User: The target is archease from Dactylosporangium. Where does this 90-residue minibinder sit on it?

Target sequence: MPQEGFRRGFRRASGGQGPALISRPAAGYELLPHTADVMLTAWAPTAEACIEEAVRALVACFADVRAARPARMVGFACEPALDDELLVQVLEEAIYLLDTEDVVPVQVAVARTAQGGLAGDFGVIARSDVPLVGPLPKAVTRHGLRFARHSGQWRCQTVIDV

Starting binder: SAEEELFERMKKTFKNILKKFIPDLAEQEEKVEEHQKKIFELIKQDPELAFQYMVDLFKKEGKDTDLAERYLKIFVRFMAAEYAALIAAQ

Co-folded model of the target and the binder:
């Protein structure tokens, strides 16, 4: 499900740019809408499945991949780290591939390694082969970054700069 | 050849990284090509040397951010793995 970005813009009375009949003052300021950050959240019975859902959420922000099949598989690995950093590493792997190879992960699987890192695979397809539904992600900001187990369920969240 | 195809993909990927982080350099085709050739030779020799070369390049350009460094680590890992696979197939 694609997430809708927030429009962050407002005008102060001194910037009075609502009605077209008001002339602009000799001095003033304006706040313009820009691409809003997107908060993703995901949940699952295991931490690994939760990370997989977070990748699906990241992709859903900008692409409709429900009918897509992968053209190839790309393996990746994450260094040992705490779960919230592992989440960020996996999301960064996905954004890297989008930025540098113009591909979108449409399948994802991760598993823990014995050393506390992750081994993962993305099934990818060319970005041009999927419908776009929102702005492309630029980075994981780590703002609002949380990843923990609550009431028998793993939940994570982070803010994506778009 | 397979090695030439890998080099062409490496060049494209590295240029895309430059477009993201150092767009002014990305437009200087002769300089970029010199870097691409050097980086590829270092990947074949020792991927850690390739990584350090690129970190030093980004530092000289004043663009050595944490995000850029993570991209360079990912880049070297992928290129080294592809080169190793190419050698193993011979």
């Amino acid at each position: 499900m694609p997430q809708e970005g927030f429009r962050r813009g407002f005008r102060r009375a001194s910037g009075g740019q609502g009605p077209a009949l008001i002339s602009r003052p000799a001095a003033g300021y304006e706040l313009l809408p820009h691409t809003a950050d997107v908060m993703l959240t995901a949940w699952a019975p295991t931490a690994e499945a939760c990370i997989e859902e977070a990748v699906r959420a990241l992709v859903a922000c900008f692409a409709d991949v429900r009918a897509a099949r992968p053209a190839r598989m790309v393996g990746f690995a994450c260094e040992p780290a705490l779960d919230d950093e592992l989440l960020v590493q996996v999301l960064e792997e996905a954004i890297y591939l989008l930025d540098t190879e113009d591909v979108v992960p449409v399948q994802v699987a991760v598993a823990r390694t014995a050393q506390g890192g992750l081994a993962g695979d993305f099934g990818v397809i060319a970005r041009s082969d999927v419908p776009l539904v929102g702005p492309l992600p630029k980075a994981v900001t780590r703002h609002g970054l949380r990843f923990a187990r609550h009431s028998g369920q793993w939940r994570c969240q982070t803010v994506i700069d778009v | 050849s397979a090695e030439e195809e890998l080099f062409e993909r490496m060049k494209k990927t590295f240029k895309n990284i430059l477009k993201k982080f150092i767009p002014d350099l990305a437009e200087q085709e002769e300089k970029v090509e010199e870097h691409q050739k050097k980086i590829f030779e270092l990947i074949k020799q020792d991927p850690e040397l390739a990584f350090q070369y690129m970190v030093d390049l980004f530092k000289k350009e004043g663009k050595d951010t944490d995000l850029a460094e993570r991209y360079l680590k990912i880049f070297v890992r992928f290129m080294a793995a592809e080169y190793a696979a190419l050698i193993a197939a011979q």

Expert: The site centres on a target helix bearing acidic Glu92, Glu93, Asp99 and Glu101 alongside Tyr96, Leu97 and Thr100, with strand residues such as Val74 and Lys138 nearby. The binder faces it with its first and fifth helices. All structures and outcomes here are computed, and none is measured. Each candidate is compared with the parent, the best design so far.

User: What happens with leucine in place of the binder's Ile17, which rests against target Thr100?

Expert: The substitution is predicted to destabilize the complex greatly. Leu17 still meets target Thr100, but binder Tyr71 loses its contact there. Both side chains are hydrophobic and equal in size, so the branching may matter.

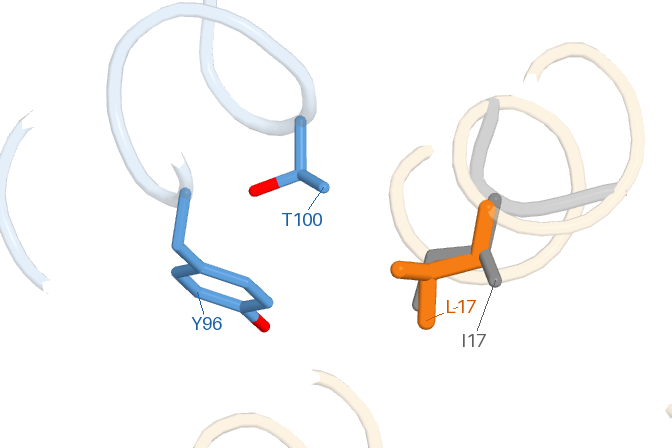
Leucine (orange) in place of Ile17 (gray), with target Tyr96 and Thr100 in blue. Each close-up shows one of several predicted models, with close polar atoms joined by dashes; the discussion ignores those that don't recur across predictions.

User: And asparagine in place of Thr13 with glutamate in place of Ile74? The threonine touches target Thr100, the isoleucine target Glu93 and Tyr96.

Expert: Strong destabilization is predicted, and the binder cannot be placed reliably. Repulsion between Glu74 and the acidic target helix is plausible, though this candidate does not separate the two substitutions.

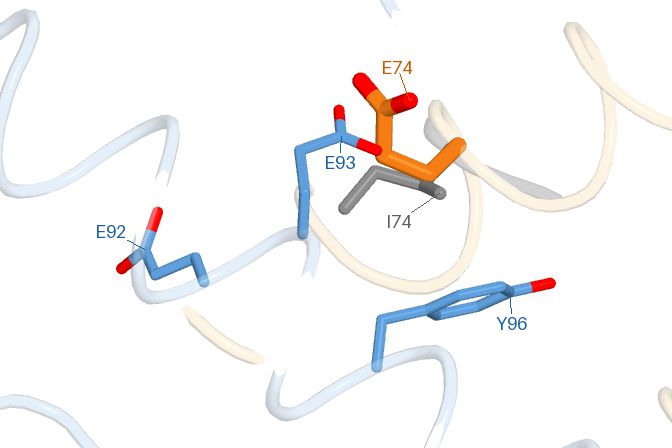
Glutamate in place of Ile74, overlaid on the parent's pose, with target Glu92, Glu93 and Tyr96.

User: What about arginine in place of that same Ile74, beside target Glu93 and Tyr96?

Expert: This is predicted to stabilize the complex, and the candidate becomes the parent. Arg74 lies against target Tyr96 and forms salt bridges with Glu92 and Glu93, while binder Leu67 gains contact with Glu92. The charge pairing probably outweighs what the binder gives up: Tyr71 against target Thr100, Phe75 against Tyr96, and the bridge from Arg77 to Glu93.

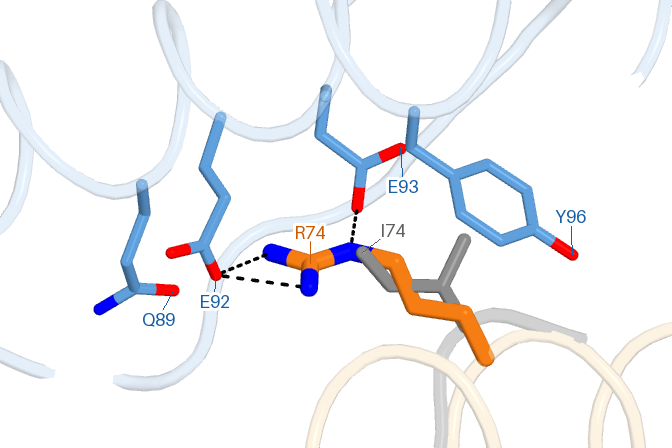
Arginine in place of Ile74, with target Gln89, Glu92, Glu93 and Tyr96.

User: Suppose tyrosine goes in place of Leu67, which touches target Glu92, and glycine in place of Arg74, which bridges to Glu92 and Glu93.

Expert: The complex is predicted to be far less stable, with no dependable arrangement. Glycine removes the charged side chain and tends to weaken helices, while tyrosine may crowd its neighbours. Either could be responsible.

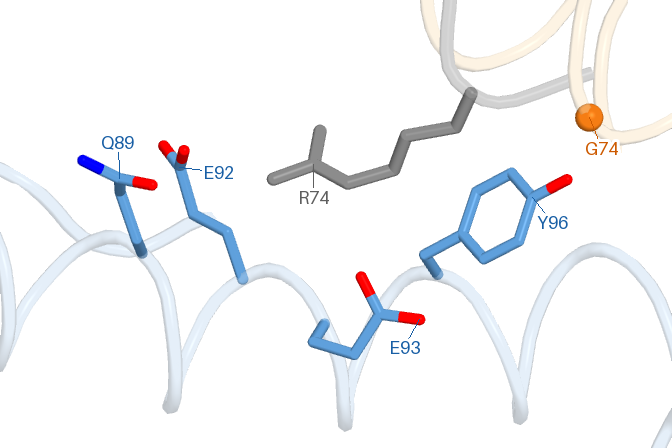
Glycine in place of Arg74, with target Gln89, Glu92, Glu93 and Tyr96.

User: Binder Lys20 forms a salt bridge with target Asp99 and a hydrogen bond to the backbone of Lys138. What does glutamine in its place do?

Expert: It is predicted to destabilize the complex severely, leaving the binder's position uncertain. Glutamine can donate hydrogen bonds but is shorter and neutral, which suggests that lysine's charge or reach is needed.

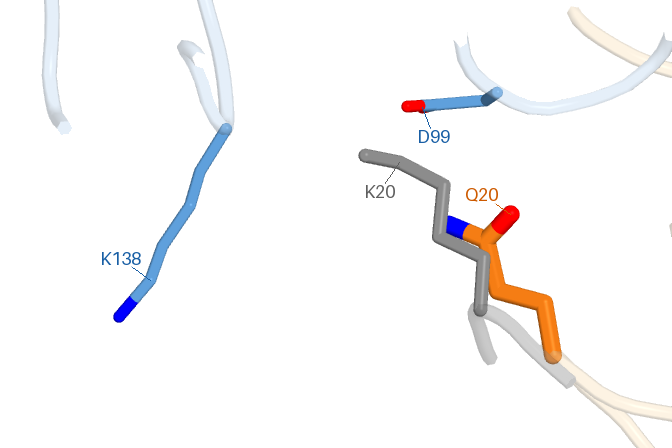
Glutamine in place of Lys20, with target Asp99 and Lys138.

User: How about glutamate in place of Ile17, against target Thr100?

Expert: The prediction is a large loss of stability, without a trustworthy pose. A charge is probably costly where a hydrophobic side chain fits snugly, especially near an acidic surface.

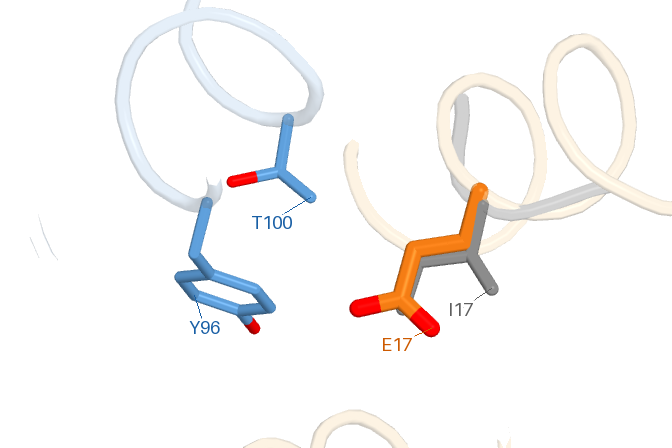
Glutamate in place of Ile17, overlaid on the parent's pose, with target Tyr96 and Thr100.

User: Take leucine in place of Tyr71 and tyrosine in place of Phe75. Tyr71 contacts target Tyr96 and hydrogen-bonds to Asp99, while Phe75 only grazes Tyr96.

Expert: Together they are predicted to destabilize the complex greatly, and no clear binding geometry emerges. Losing Tyr71's ring and hydroxyl may be the cause, but the added hydroxyl at binder position 75 could also contribute.

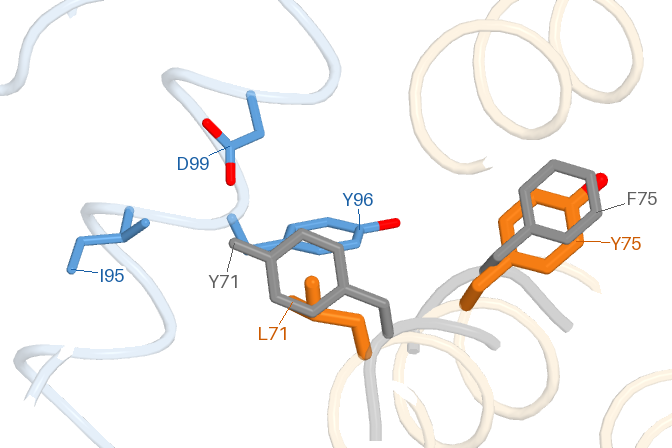
Leucine in place of Tyr71 and tyrosine in place of Phe75, with target Ile95, Tyr96 and Asp99.

User: What of leucine in place of Arg74, which spans target Glu92, Glu93 and Tyr96?

Expert: Predicted stability falls sharply. Leu74 still touches target Glu93 and Tyr96, and binder Phe78 gains contact with Tyr96, but the salt bridges go, as does binder Leu67's contact with Glu92. Like the original isoleucine, leucine seems to supply packing without the charge this spot favors.

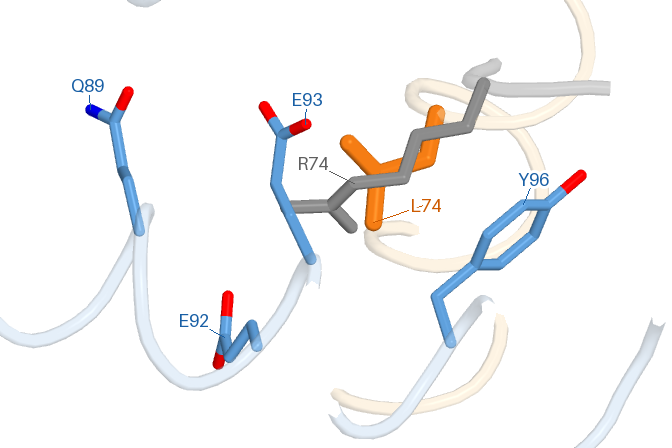
Leucine in place of Arg74, with target Gln89, Glu92, Glu93 and Tyr96.

User: And serine in place of Thr13, which leans on target Thr100?

Expert: Predicted stability is essentially unchanged, so the parent stays. Ser13 only brushes target Thr100 and Glu101. Elsewhere, binder Lys12 and Arg77 bridge to target Asp102 and Glu93, respectively, and binder Phe75 gains a backbone hydrogen bond to Tyr96. These may offset the lost packing.

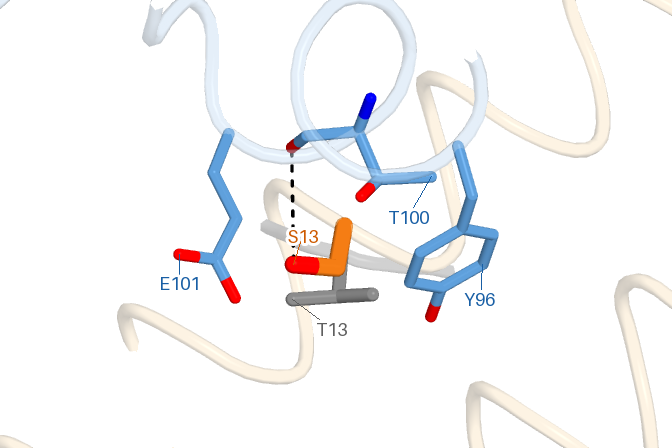
Serine in place of Thr13, with target Tyr96, Thr100 and Glu101.

User: Binder Arg70 pairs with target Glu92 but also lies near the target's positive Arg142. What follows from glutamine in its place?

Expert: That is predicted to destabilize the complex substantially. Gln70 hardly reaches target Glu92, and binder Leu67 loses contact with it, although binder Tyr71 regains Thr100. The salt bridge appears to be worth more than relief from the nearby like charge.

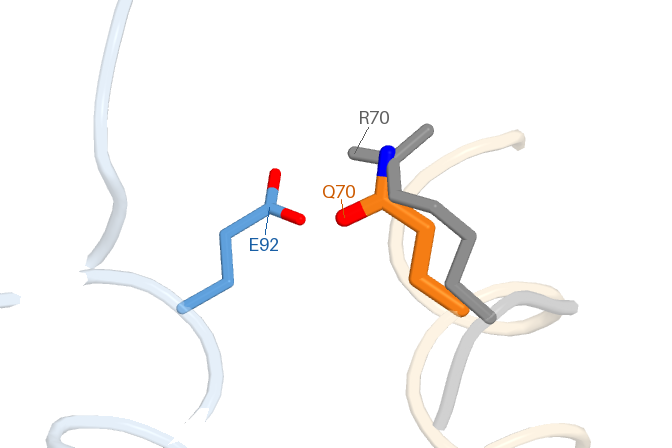
Glutamine in place of Arg70, with target Glu92.

User: What about leucine in place of Asn16, which hydrogen-bonds to the backbone of target Thr100?

Expert: Destabilization is predicted, though less severe. Leu16 rests against target Thr100, but its side chain cannot make the hydrogen bond, a likely reason for the decline. Binder Leu67 also leaves target Glu92, while binder Phe75 gains a backbone hydrogen bond to Tyr96.

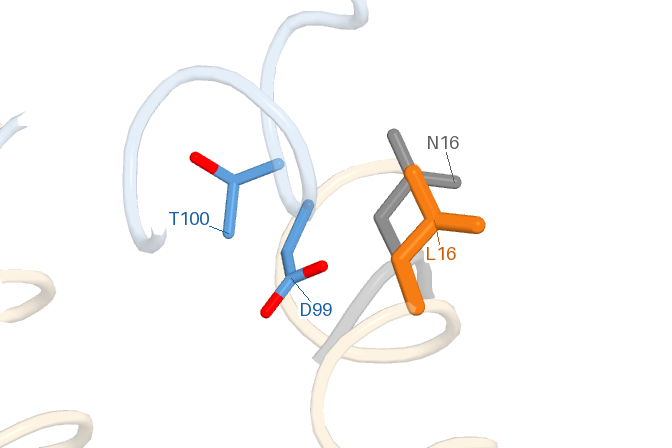
Leucine in place of Asn16, with target Asp99 and Thr100.

User: What does leucine in place of Tyr71 do alone, given that tyrosine's contacts with target Tyr96 and Asp99?

Expert: It is predicted to destabilize the complex greatly, with the pose unresolved. The loss therefore needs no change at binder Phe75. Leucine probably cannot replace a ring against target Tyr96 combined with a hydrogen bond to Asp99.

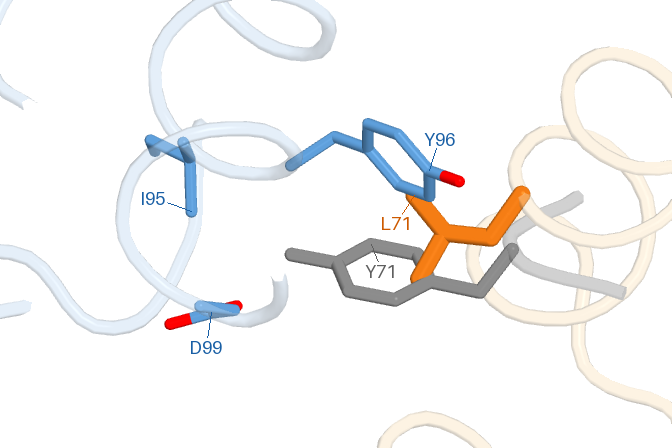
Leucine in place of Tyr71, with target Ile95, Tyr96 and Asp99.

User: Consider lysine in place of Arg9 and tyrosine in place of Phe78. Neither old residue holds a consistent target contact in the parent.

Expert: The pair is predicted to stabilize the complex, and both carry forward. Tyr78 nestles against target Val74, Tyr96 and Leu97 and hydrogen-bonds to Glu93, while Lys9 sits near the target's like-charged Arg72. Binder Arg77 regains its bridge to Glu93, and binder Phe75 adds a backbone hydrogen bond to Tyr96. The new hydroxyl may anchor the ring, but neither substitution is isolated here.

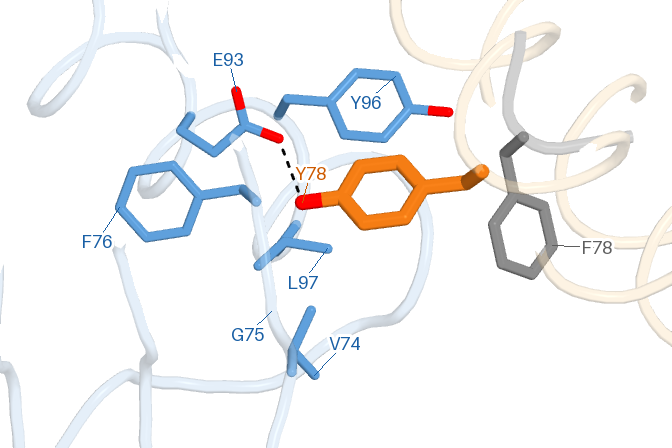
Tyrosine in place of Phe78, with target Val74, Gly75, Phe76, Glu93, Tyr96 and Leu97.

User: On this parent, what about asparagine alone in place of Thr13, next to target Thr100?

Expert: A more stable complex is predicted, making this candidate the parent. Asn13 keeps the contact with target Thr100 and hydrogen-bonds to Glu101, probably because its amide reaches farther than a threonine or serine hydroxyl. This points toward binder Glu74 as the trouble in the earlier pairing, although the parents differ.

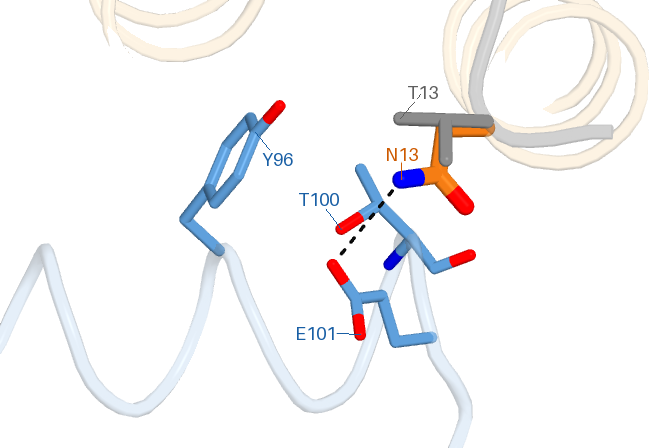
Asparagine in place of Thr13, with target Tyr96, Thr100 and Glu101.

User: And histidine in place of Tyr78, which covers target Val74, Tyr96 and Leu97 and bonds to Glu93?

Expert: Histidine is predicted to destabilize the complex. It retains the hydrogen bond to target Glu93 and contact with Tyr96, but misses Val74 and Leu97. Binder Arg77 loses its salt bridge, while binder Phe75 settles against Tyr96. The smaller ring seems to cover too little of the hydrophobic patch.

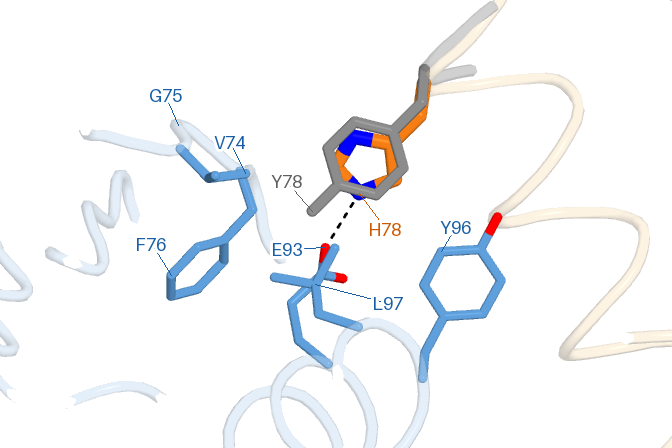
Histidine in place of Tyr78, with target Val74, Gly75, Phe76, Glu93, Tyr96 and Leu97.

User: What if glutamate goes in place of Arg70, the partner of target Glu92, and leucine in place of Tyr78 on that same patch?

Expert: A large destabilization is predicted. Glu70 faces target Glu92 with a like charge, and Leu78 touches only Tyr96. Binder Asn13 loses packing against target Glu101 and binder Arg74 its hydrogen bond to the Gln89 backbone, though binder Leu67 picks up Ala139. Repulsion and reduced coverage may both contribute.

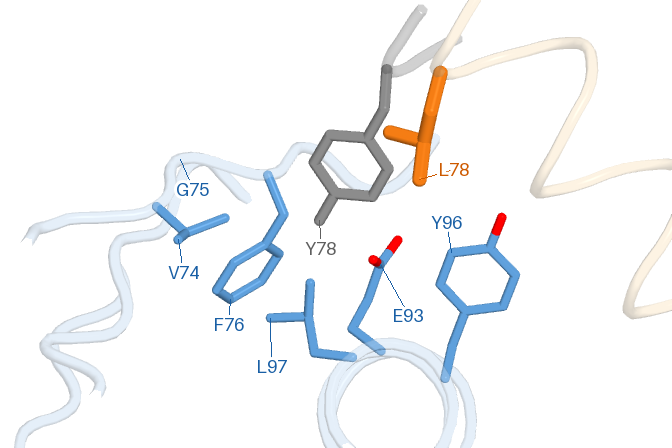
Leucine in place of Tyr78, with target Val74, Gly75, Phe76, Glu93, Tyr96 and Leu97.

User: How does glutamate fare in place of Lys20, which engages target Asp99 and the Lys138 backbone?

Expert: It is predicted to destabilize the complex heavily, and the binder has no reliable placement. Glutamate would likely repel target Asp99. Together with the glutamine result, this argues for a positive charge here.

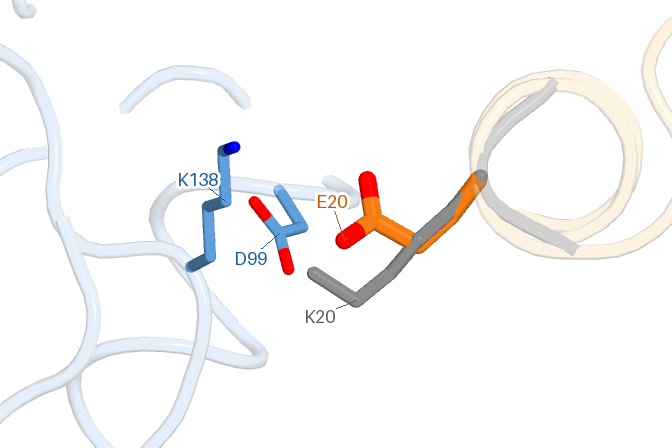
Glutamate in place of Lys20, overlaid on the parent's pose, with target Asp99 and Lys138.

User: And valine in place of Arg70, which bridges to target Glu92 near Arg142?

Expert: The modelled complex is much less stable. Val70 scarcely meets target Glu92, and binder Asn13 loses packing against Glu101. As with glutamine and glutamate here, the missing salt bridge is the likely cause.

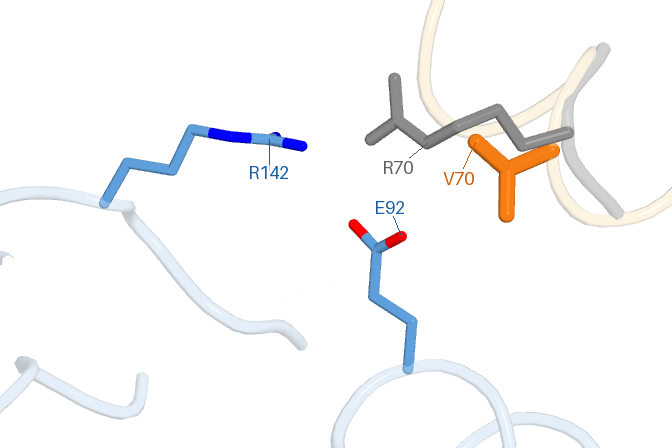
Valine in place of Arg70, with target Glu92 and Arg142.

User: Which design comes out best overall?

Expert: It has lysine in place of Arg9, asparagine in place of Thr13, arginine in place of Ile74 and tyrosine in place of Phe78. Its complex is predicted to be far more stable than the starting one, with a confidently modelled interface in which Lys9 also bridges to target Glu101.

Its sequence is: SAEEELFEKMKKNFKNILKKFIPDLAEQEEKVEEHQKKIFELIKQDPELAFQYMVDLFKKEGKDTDLAERYLKRFVRYMAAEYAALIAAQ

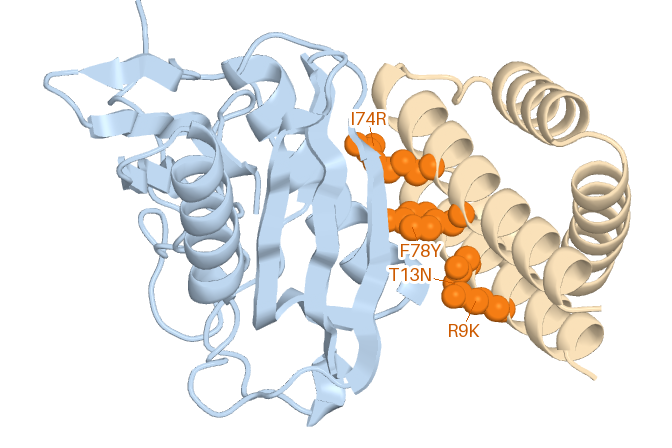
The whole final complex, with the target pale blue, the binder pale orange and side chains that differ from the start as orange spheres.

User: So what does this target want from a binder?

Expert: The predictions favor long, positive side chains facing the acidic helix: binder Lys20 for target Asp99, Arg70 for Glu92, and Arg74 for both Glu92 and Glu93. They also favor tyrosines at binder positions 71 and 78, each setting a ring against target Tyr96 and offering a hydrogen bond to a carboxylate. Around target Thr100 and Glu101, they prefer hydrogen-bonding asparagines at binder positions 13 and 16, and isoleucine at 17.

They disfavor acidic or neutral replacements for those positive residues, smaller side chains in place of the tyrosines, and trading binder Asn16's hydrogen bond for packing alone. Shape appears to count as well, since even leucine at binder position 17 is predicted to cost much of the complex's stability.